# Editing a minibinder against a methyltransferase

The target was a methyltransferase from Pseudomonadota.

Target sequence: MIVDPAVRAALDTMEERWAREQREQARIPREEAYARVDEFLLPIGPETGRLIHDLIRQGGLKSILEVGSSYGYSTLWLADAARAVDGCVTSLELHAGKIAAARETLAEVGLANRVDFIAGDALASIHALTGPFDLVLIDLWKDLYIPCLDRLGGKLAAGAIIVADNMLFPPENADNAAAYRRAVRARGDMDSVLLPIGAGIEISRKHG

Starting binder sequence: MTEEEDEKLLEKIIEKLKKYNEDPESSIIVKRLLEGFSSSSSSSSGSINIYSILDFALSEAKKEREKEEKKKK

Predicted complex (target, then binder):
Amino acid sequence: MIVDPAVRAALDTMEERWAREQREQARIPREEAYARVDEFLLPIGPETGRLIHDLIRQGGLKSILEVGSSYGYSTLWLADAARAVDGCVTSLELHAGKIAAARETLAEVGLANRVDFIAGDALASIHALTGPFDLVLIDLWKDLYIPCLDRLGGKLAAGAIIVADNMLFPPENADNAAAYRRAVRARGDMDSVLLPIGAGIEISRKHG
Amino acid sequence: MTEEEDEKLLEKIIEKLKKYNEDPESSIIVKRLLEGFSSSSSSSSGSINIYSILDFALSEAKKEREKEEKKKK
Repeated sequence: MIVDPAVRAALDTMEERWAREQREQARIPREEAYARVDEFLLPIGPETGRLIHDLIRQGGLKSILEVGSSYGYSTLWLADAARAVDGCVTSLELHAGKIAAARETLAEVGLANRVDFIAGDALASIHALTGPFDLVLIDLWKDLYIPCLDRLGGKLAAGAIIVADNMLFPPENADNAAAYRRAVRARGDMDSVLLPIGAGIEISRKHG
Repeated sequence: MTEEEDEKLLEKIIEKLKKYNEDPESSIIVKRLLEGFSSSSSSSSGSINIYSILDFALSEAKKEREKEEKKKK
């Protein structure tokens, strides 16, 4: 009902892939998993996806920035919600092969026209973008979260929402996640809170 | 906020979110909050607005941080 049936089916398929990949990662040395990181889906998960989908739909948020497309799991959630409000997603991803896969998945469910993929370094891409954005999802390497936040200065609409993933998992990210939370909470123009949804998310809202 | 203060706020928010997502009574609590915001005879009565929950969570986090800052002085 809330999510288009074709999109729900695509999400189900990717969630099944995720489950298989988690089992594979548990069977191999950690160093091998890190070396192969670009092969794995590593999605935000259905709880976080549903939350962001609700925020976009209920808020009428038309301009969405995704920092870290990966293979398009979160992009499906964002694009389906954007379609419902006649909005668009700008999606940044370093890896051209991941973009190609994500673009195919979106085309199969009729959402390709809702997403503008930009290949390349996320910080350079954010610098070149004007905005303003109504919602930003940050979901890339955790040491880049603060640099992304800094680059978004002047590019957020009044009342804009930033969602930063991976605040509570994996444990290797704990120091970088805590540093991000301190940085965004220190801003005088935002209110922010940690929610125990998915892998833990910091949600921040720019004052209006 | 210290990590301990974050953990306490997180527990409080978890409790409210669990009630929202899993317990029919959480719908009653959310409806009472919406009625409080709509005491001026708003006609919007059906769906739970995710922004009411987000605004509640943001407000509670801000209050807790302000209280802890005052205690450290």

All structures and binding effects were computed with a model, not measured.

## Variant 1: Lys8Glu, Glu35Ser, Arg65Lys

With glutamate in place of the binder's Lys8, serine in place of Glu35 and lysine in place of Arg65, predicted binding was about the same. Positions 8 and 35 had no lasting contacts before or after. Arg65 had sat against the target's like-charged Arg185 and hydrogen-bonded to its Ser192 backbone. In a shifted pose, Lys65 bonded to the Arg185 backbone instead, perhaps an even trade. The starting design remained the current lead.

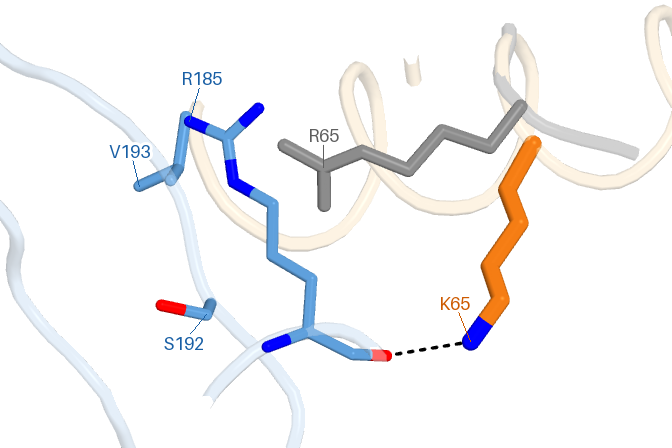
Lysine (orange, new) in place of Arg65 (gray, old), with target Arg185, Ser192 and Val193 (blue). In every panel, a dashed line is a polar contact in that particular model; the text follows the consensus of the predictions, so the two can differ.

## Variant 2: Asp55Asn

With asparagine in place of Asp55, the binder's modelled grip neither tightened nor loosened appreciably. On the third helix, a salt bridge to target Arg205 became a hydrogen bond as the pose shifted, suggesting that the charge was dispensable. The edit was not kept.

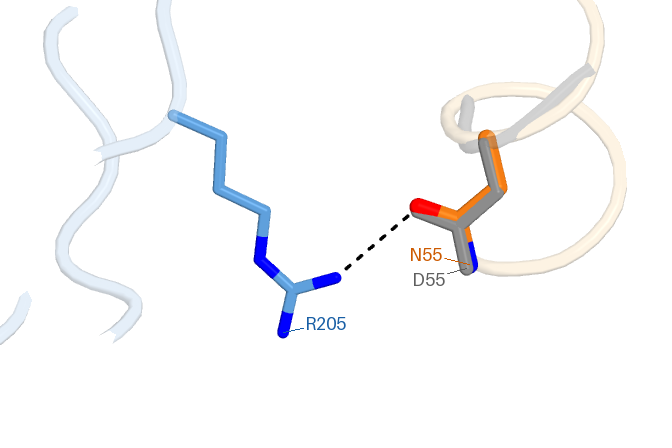
Asparagine in place of Asp55, with target Arg205.

## Variant 3: Ile13Phe, Ile50Lys

As a result of phenylalanine in place of Ile13 and lysine in place of Ile50, predicted affinity decreased. Ile13 had only grazed target Val193, whereas Ile50 had rested against target Leu51, Asp54, Leu55 and Gln58. The variant could not be placed reliably, so its contacts offered no explanation. Both edits were dropped.

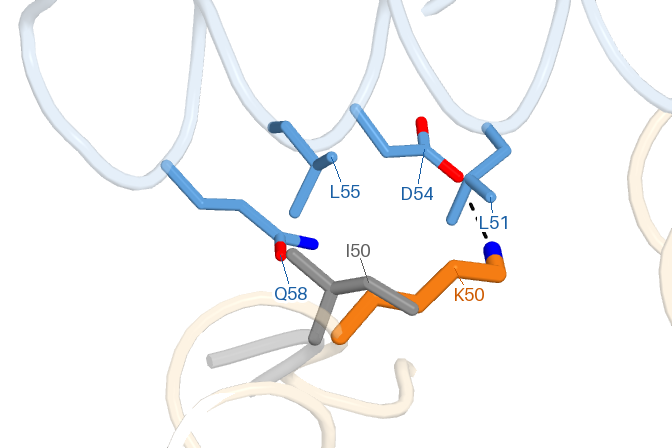
Lysine in place of Ile50, with target Leu51, Asp54, Leu55 and Gln58.

## Variant 4: Ser26Gln, Asp55Asn, Lys62Arg

Glutamine in place of Ser26, asparagine in place of Asp55 and arginine in place of Lys62 were predicted to make the binder bind better. The pose changed, and on the second helix Gln26 reached target Arg185, Val193 and Leu194, where the shorter serine had made no stable contact. Asn55 hydrogen-bonded to target Arg205, while Arg62 preserved the salt bridge to target Asp191 and also met its His207. No single edit could be credited, and all three entered the current lead.

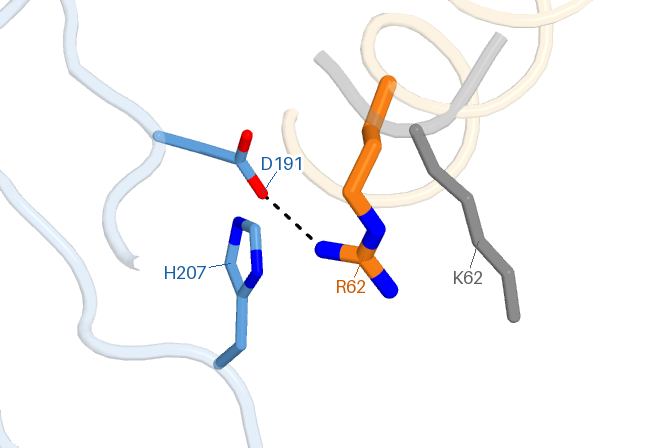
Arginine in place of Lys62, with target Asp191 and His207 and the old binder overlaid on the new pose.

## Variant 5: Ser47Leu

The modelled complex with leucine in place of the binder's Ser47 was likely no tighter or looser than with the current lead. Neither residue at this loop position engaged the target consistently, and serine stayed.

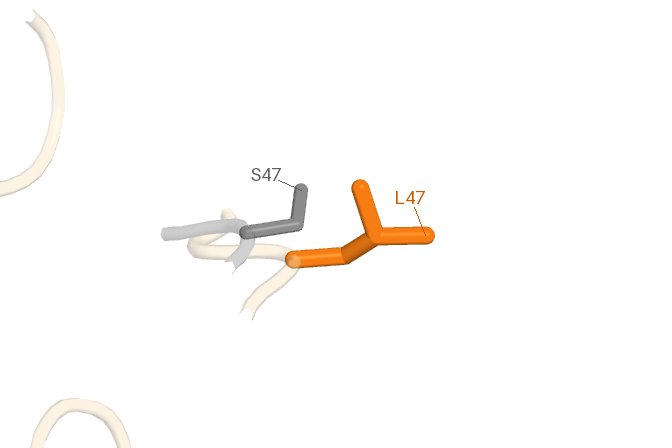
Leucine in place of Ser47, with no target residue near enough to draw.

## Variant 6: Lys12Met

With methionine in place of Lys12, computed affinity went up. On the first helix, lysine had formed a salt bridge with target Glu47. Methionine still touched Glu47 and also reached target Ile197, so nonpolar packing may have outweighed the lost charge pair, though contacts elsewhere changed too. This became the current lead.

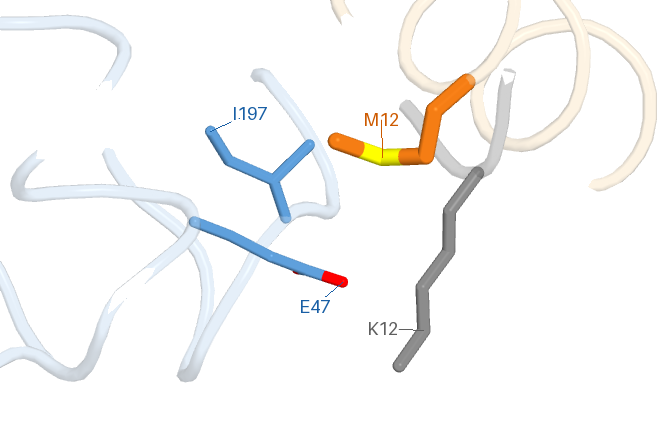
Methionine in place of Lys12, with target Glu47 and Ile197.

## Variant 7: Met12Ile, Tyr51Val, Arg62His

Predicted binding with isoleucine in place of Met12, valine in place of Tyr51 and histidine in place of Arg62 was far weaker. Ile12 lost methionine's contacts, Val51 no longer reached target Gly59, Leu61 or Ile161, and His62 lacked the salt bridge to target Asp191. Shorter reach at any of these positions could have contributed, and none of the edits was kept.

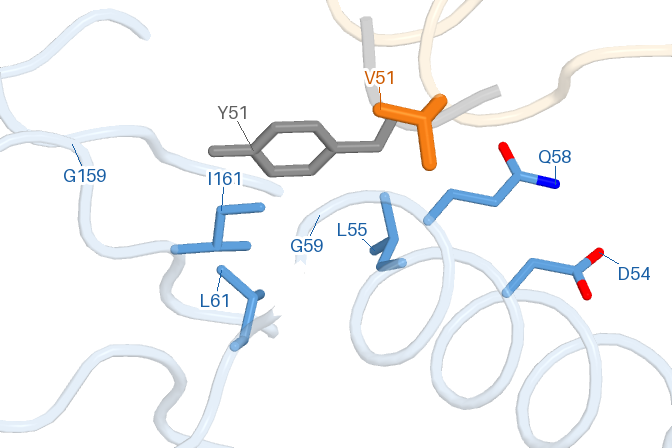
Valine in place of Tyr51, with target residues including Leu55, Gln58, Leu61 and Ile161.

## Variant 8: Leu58Val, Arg62Tyr

With valine in place of Leu58 and tyrosine in place of Arg62, the binder's modelled grip loosened greatly. As the pose shifted, position 58 on the third helix exchanged target Ser192 and Val193 for Asp191, a poor partner for a nonpolar group. Uncharged Tyr62 merely brushed that aspartate, forfeiting the salt bridge. Either loss might have mattered, and both edits were discarded.

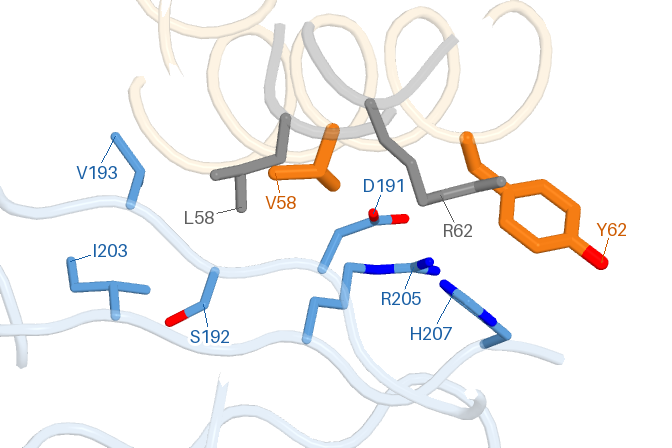
Valine in place of Leu58 and tyrosine in place of Arg62, with target residues including Asp191, Val193 and His207.

## Variant 9: Ser59Asp

With aspartate in place of Ser59, predicted affinity held. Serine had scarcely reached target Asp191, while aspartate formed a salt bridge with target Arg205. The cost of stripping water from the charges may have offset their attraction. The current lead was unchanged.

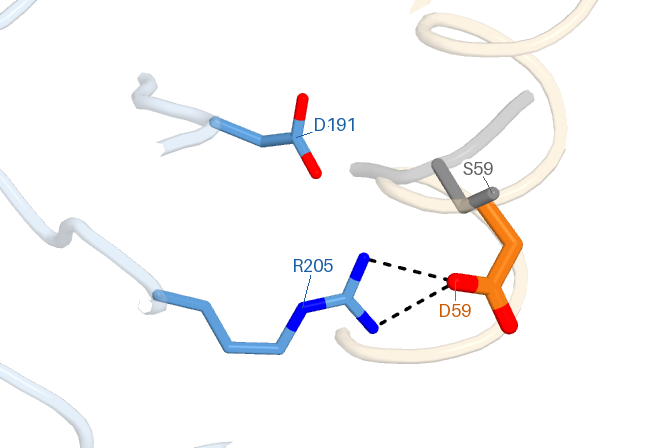
Aspartate in place of Ser59, with target Asp191 and Arg205.

## Variant 10: Tyr51Glu

Glutamate in place of Tyr51 was predicted to make the binder bind far worse. Tyrosine had lain against target Leu55, Gln58, Gly59, Leu61 and Ile161. No dependable pose emerged for the variant, but this largely nonpolar patch probably suited an aromatic ring much better than a carboxylate. Tyrosine stayed.

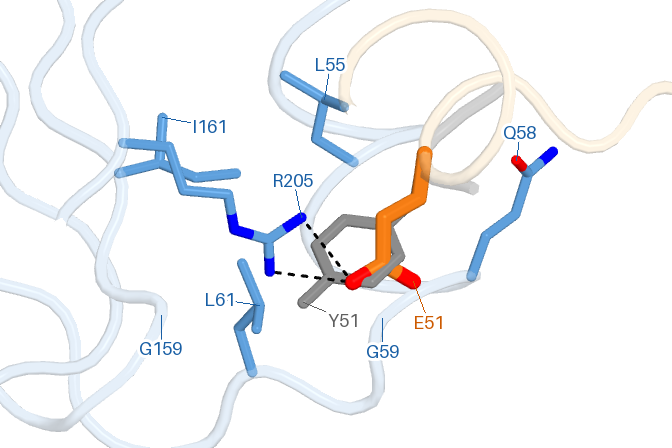
Glutamate in place of Tyr51, with target residues including Leu55, Leu61 and Ile161.

## Variant 11: Ile29Ser, Leu58Tyr

The complex with serine in place of the binder's Ile29 and tyrosine in place of Leu58 was expected to be far looser than with the current lead. Both original residues had touched target Val193, from the second and third helices. The new pose was uncertain, leaving lost packing or crowding as conjectures. Neither edit was retained.

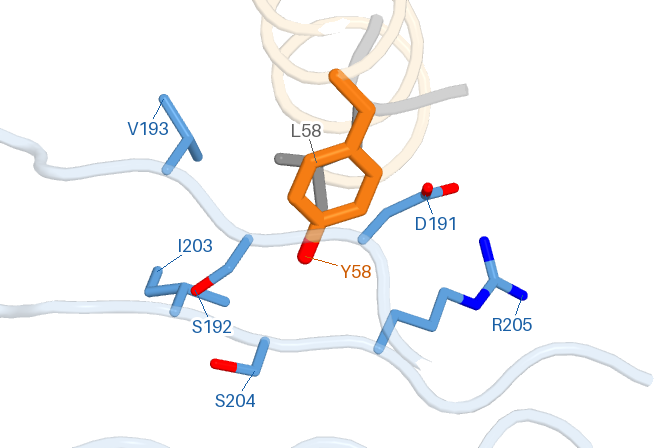
Tyrosine in place of Leu58, with target residues including Ser192, Val193 and Ile203.

## Variant 12: Ile50Lys

With lysine in place of Ile50 as the only edit, computed affinity went down. Lysine kept the backbone hydrogen bond to target Gln58 and added a salt bridge to target Asp54, but the binder's first helix lost contacts with target Leu51, Gln58 and Leu195. Accommodating the charge may have disturbed that packing. Isoleucine stayed.

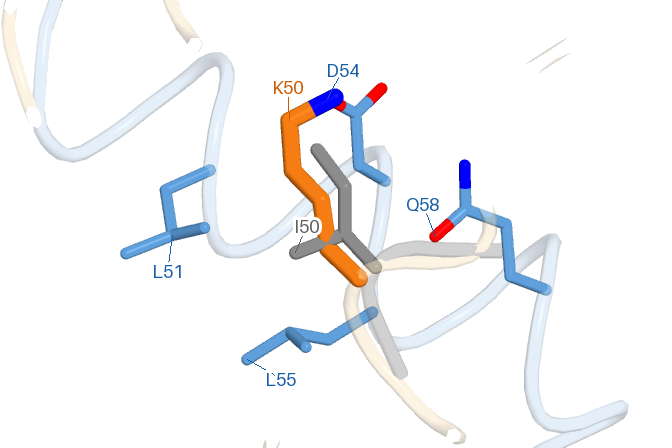
Lysine in place of Ile50, with target Leu51, Asp54, Leu55 and Gln58.

## Variant 13: Leu9Tyr, Ser38Glu

Predicted binding with tyrosine in place of Leu9 and glutamate in place of Ser38 was stronger. On the first helix, Tyr9 retained leucine's contacts with target Arg50 and Leu51, added target Glu47, and hydrogen-bonded to the backbone of Glu47 and Leu51. Position 38 had no lasting contact either way, making tyrosine the likelier cause, though it was not tested alone. Both edits joined the current lead.

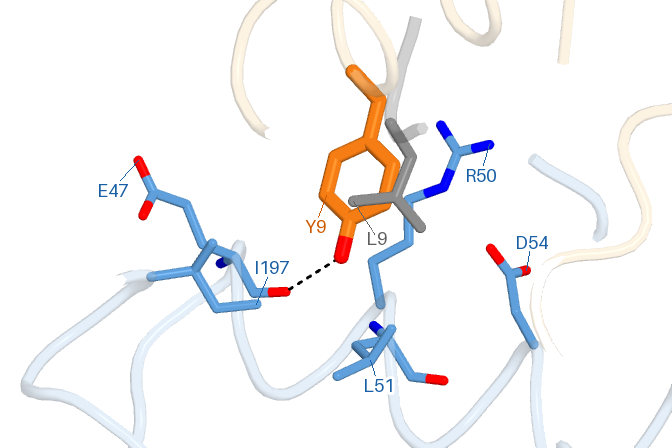
Tyrosine in place of Leu9, with target residues including Glu47, Arg50 and Leu51.

## Variant 14: Asp6Glu, Ser47Leu, Ile48Ser

With glutamate in place of Asp6, leucine in place of Ser47 and serine in place of Ile48, the binder's modelled grip stayed about the same. Position 6 lost its salt bridge to target Arg50, and position 47 remained unengaged. Ser48 preserved a hydrogen bond to target Gln58 through its backbone, which presumably needed no particular side chain. The edits were set aside.

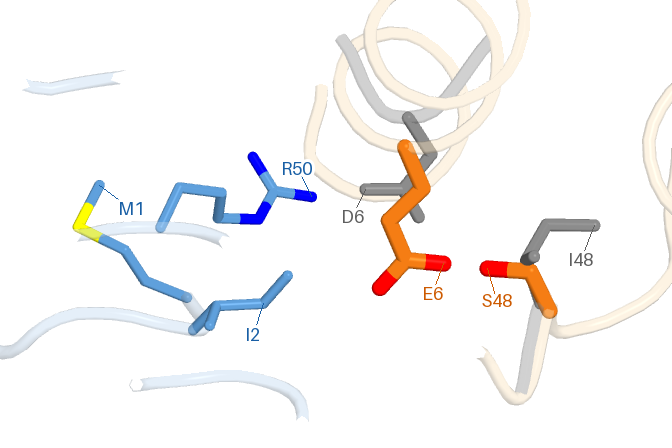
Glutamate in place of Asp6 and serine in place of Ile48, with target Met1, Ile2 and Arg50.

## Variant 15: Asp6Glu, Met12Lys

As a result of glutamate in place of Asp6 and lysine in place of Met12, predicted affinity decreased. Glu6 kept the salt bridge to target Arg50 this time, but Lys12 lost target Ile197 and hardly met target Glu47, while binder Tyr9 also lost packing. Together with variant 6, this pointed to the loss of methionine. Neither edit was kept.

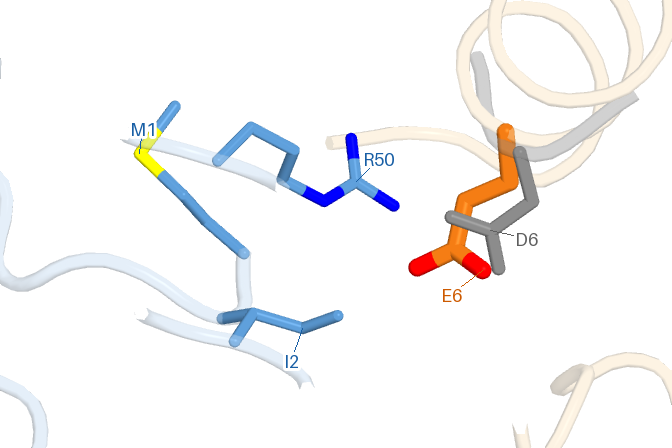
Glutamate in place of Asp6, with target Met1, Ile2 and Arg50.

## Variant 16: Asn55Gln

With glutamine in place of Asn55, computed affinity held steady. Glutamine still leaned on target Arg205 but lost the hydrogen bond, suggesting that this bond contributed little. Asparagine stayed.

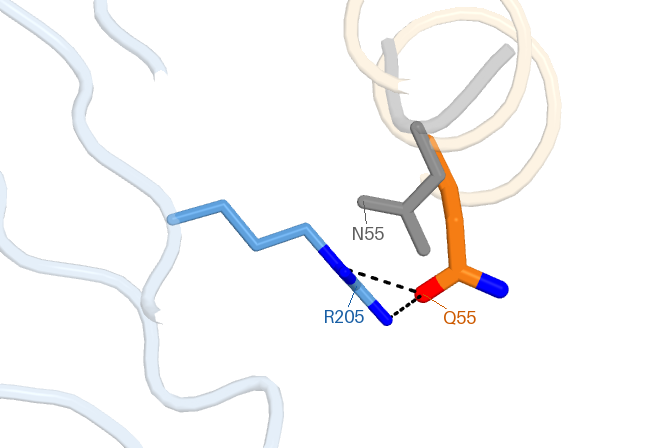
Glutamine in place of Asn55, with target Arg205.

## The final design and what the target wants

Variant 13 was the best design, with far stronger predicted binding than the start and a confidently modelled interface. It carried Tyr9, Met12, Gln26, Glu38, Asn55 and Arg62.

Final binder sequence: MTEEEDEKYLEMIIEKLKKYNEDPEQSIIVKRLLEGFESSSSSSSGSINIYSILNFALSEARKEREKEEKKKK

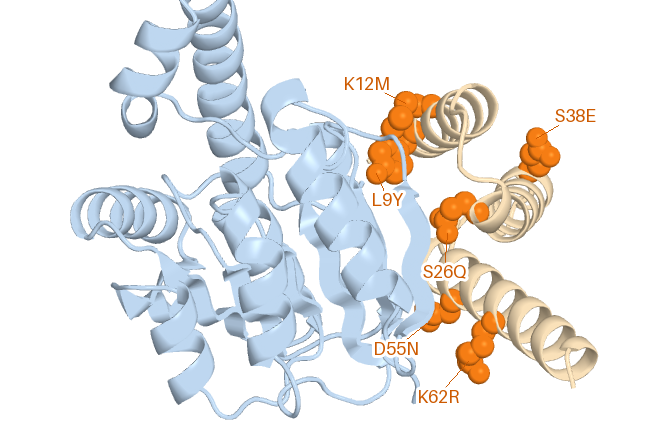
The final complex, with the target pale blue, the binder pale orange and side chains that differ from the start as orange spheres.

Single edits showed most clearly what the predictions favored in the binder: methionine at 12 reaching target Ile197, nonpolar isoleucine at 50, and aromatic tyrosine at 51 against target Leu55, Leu61 and Ile161. Combined edits suggested tyrosine at 9 beside target Glu47 and Leu51, arginine at 62 pairing with target Asp191, and Gln26, Ile29 and Leu58 gathered around target Val193.

Binder position 55 tolerated several polar side chains, while leucine at 47 and an extra salt bridge from 59 brought no predicted gain. The predictions favored preserving nonpolar packing and avoiding lysine at 12 or 50, glutamate at 51 and, less certainly, a change of size at 58 or loss of positive charge at 62.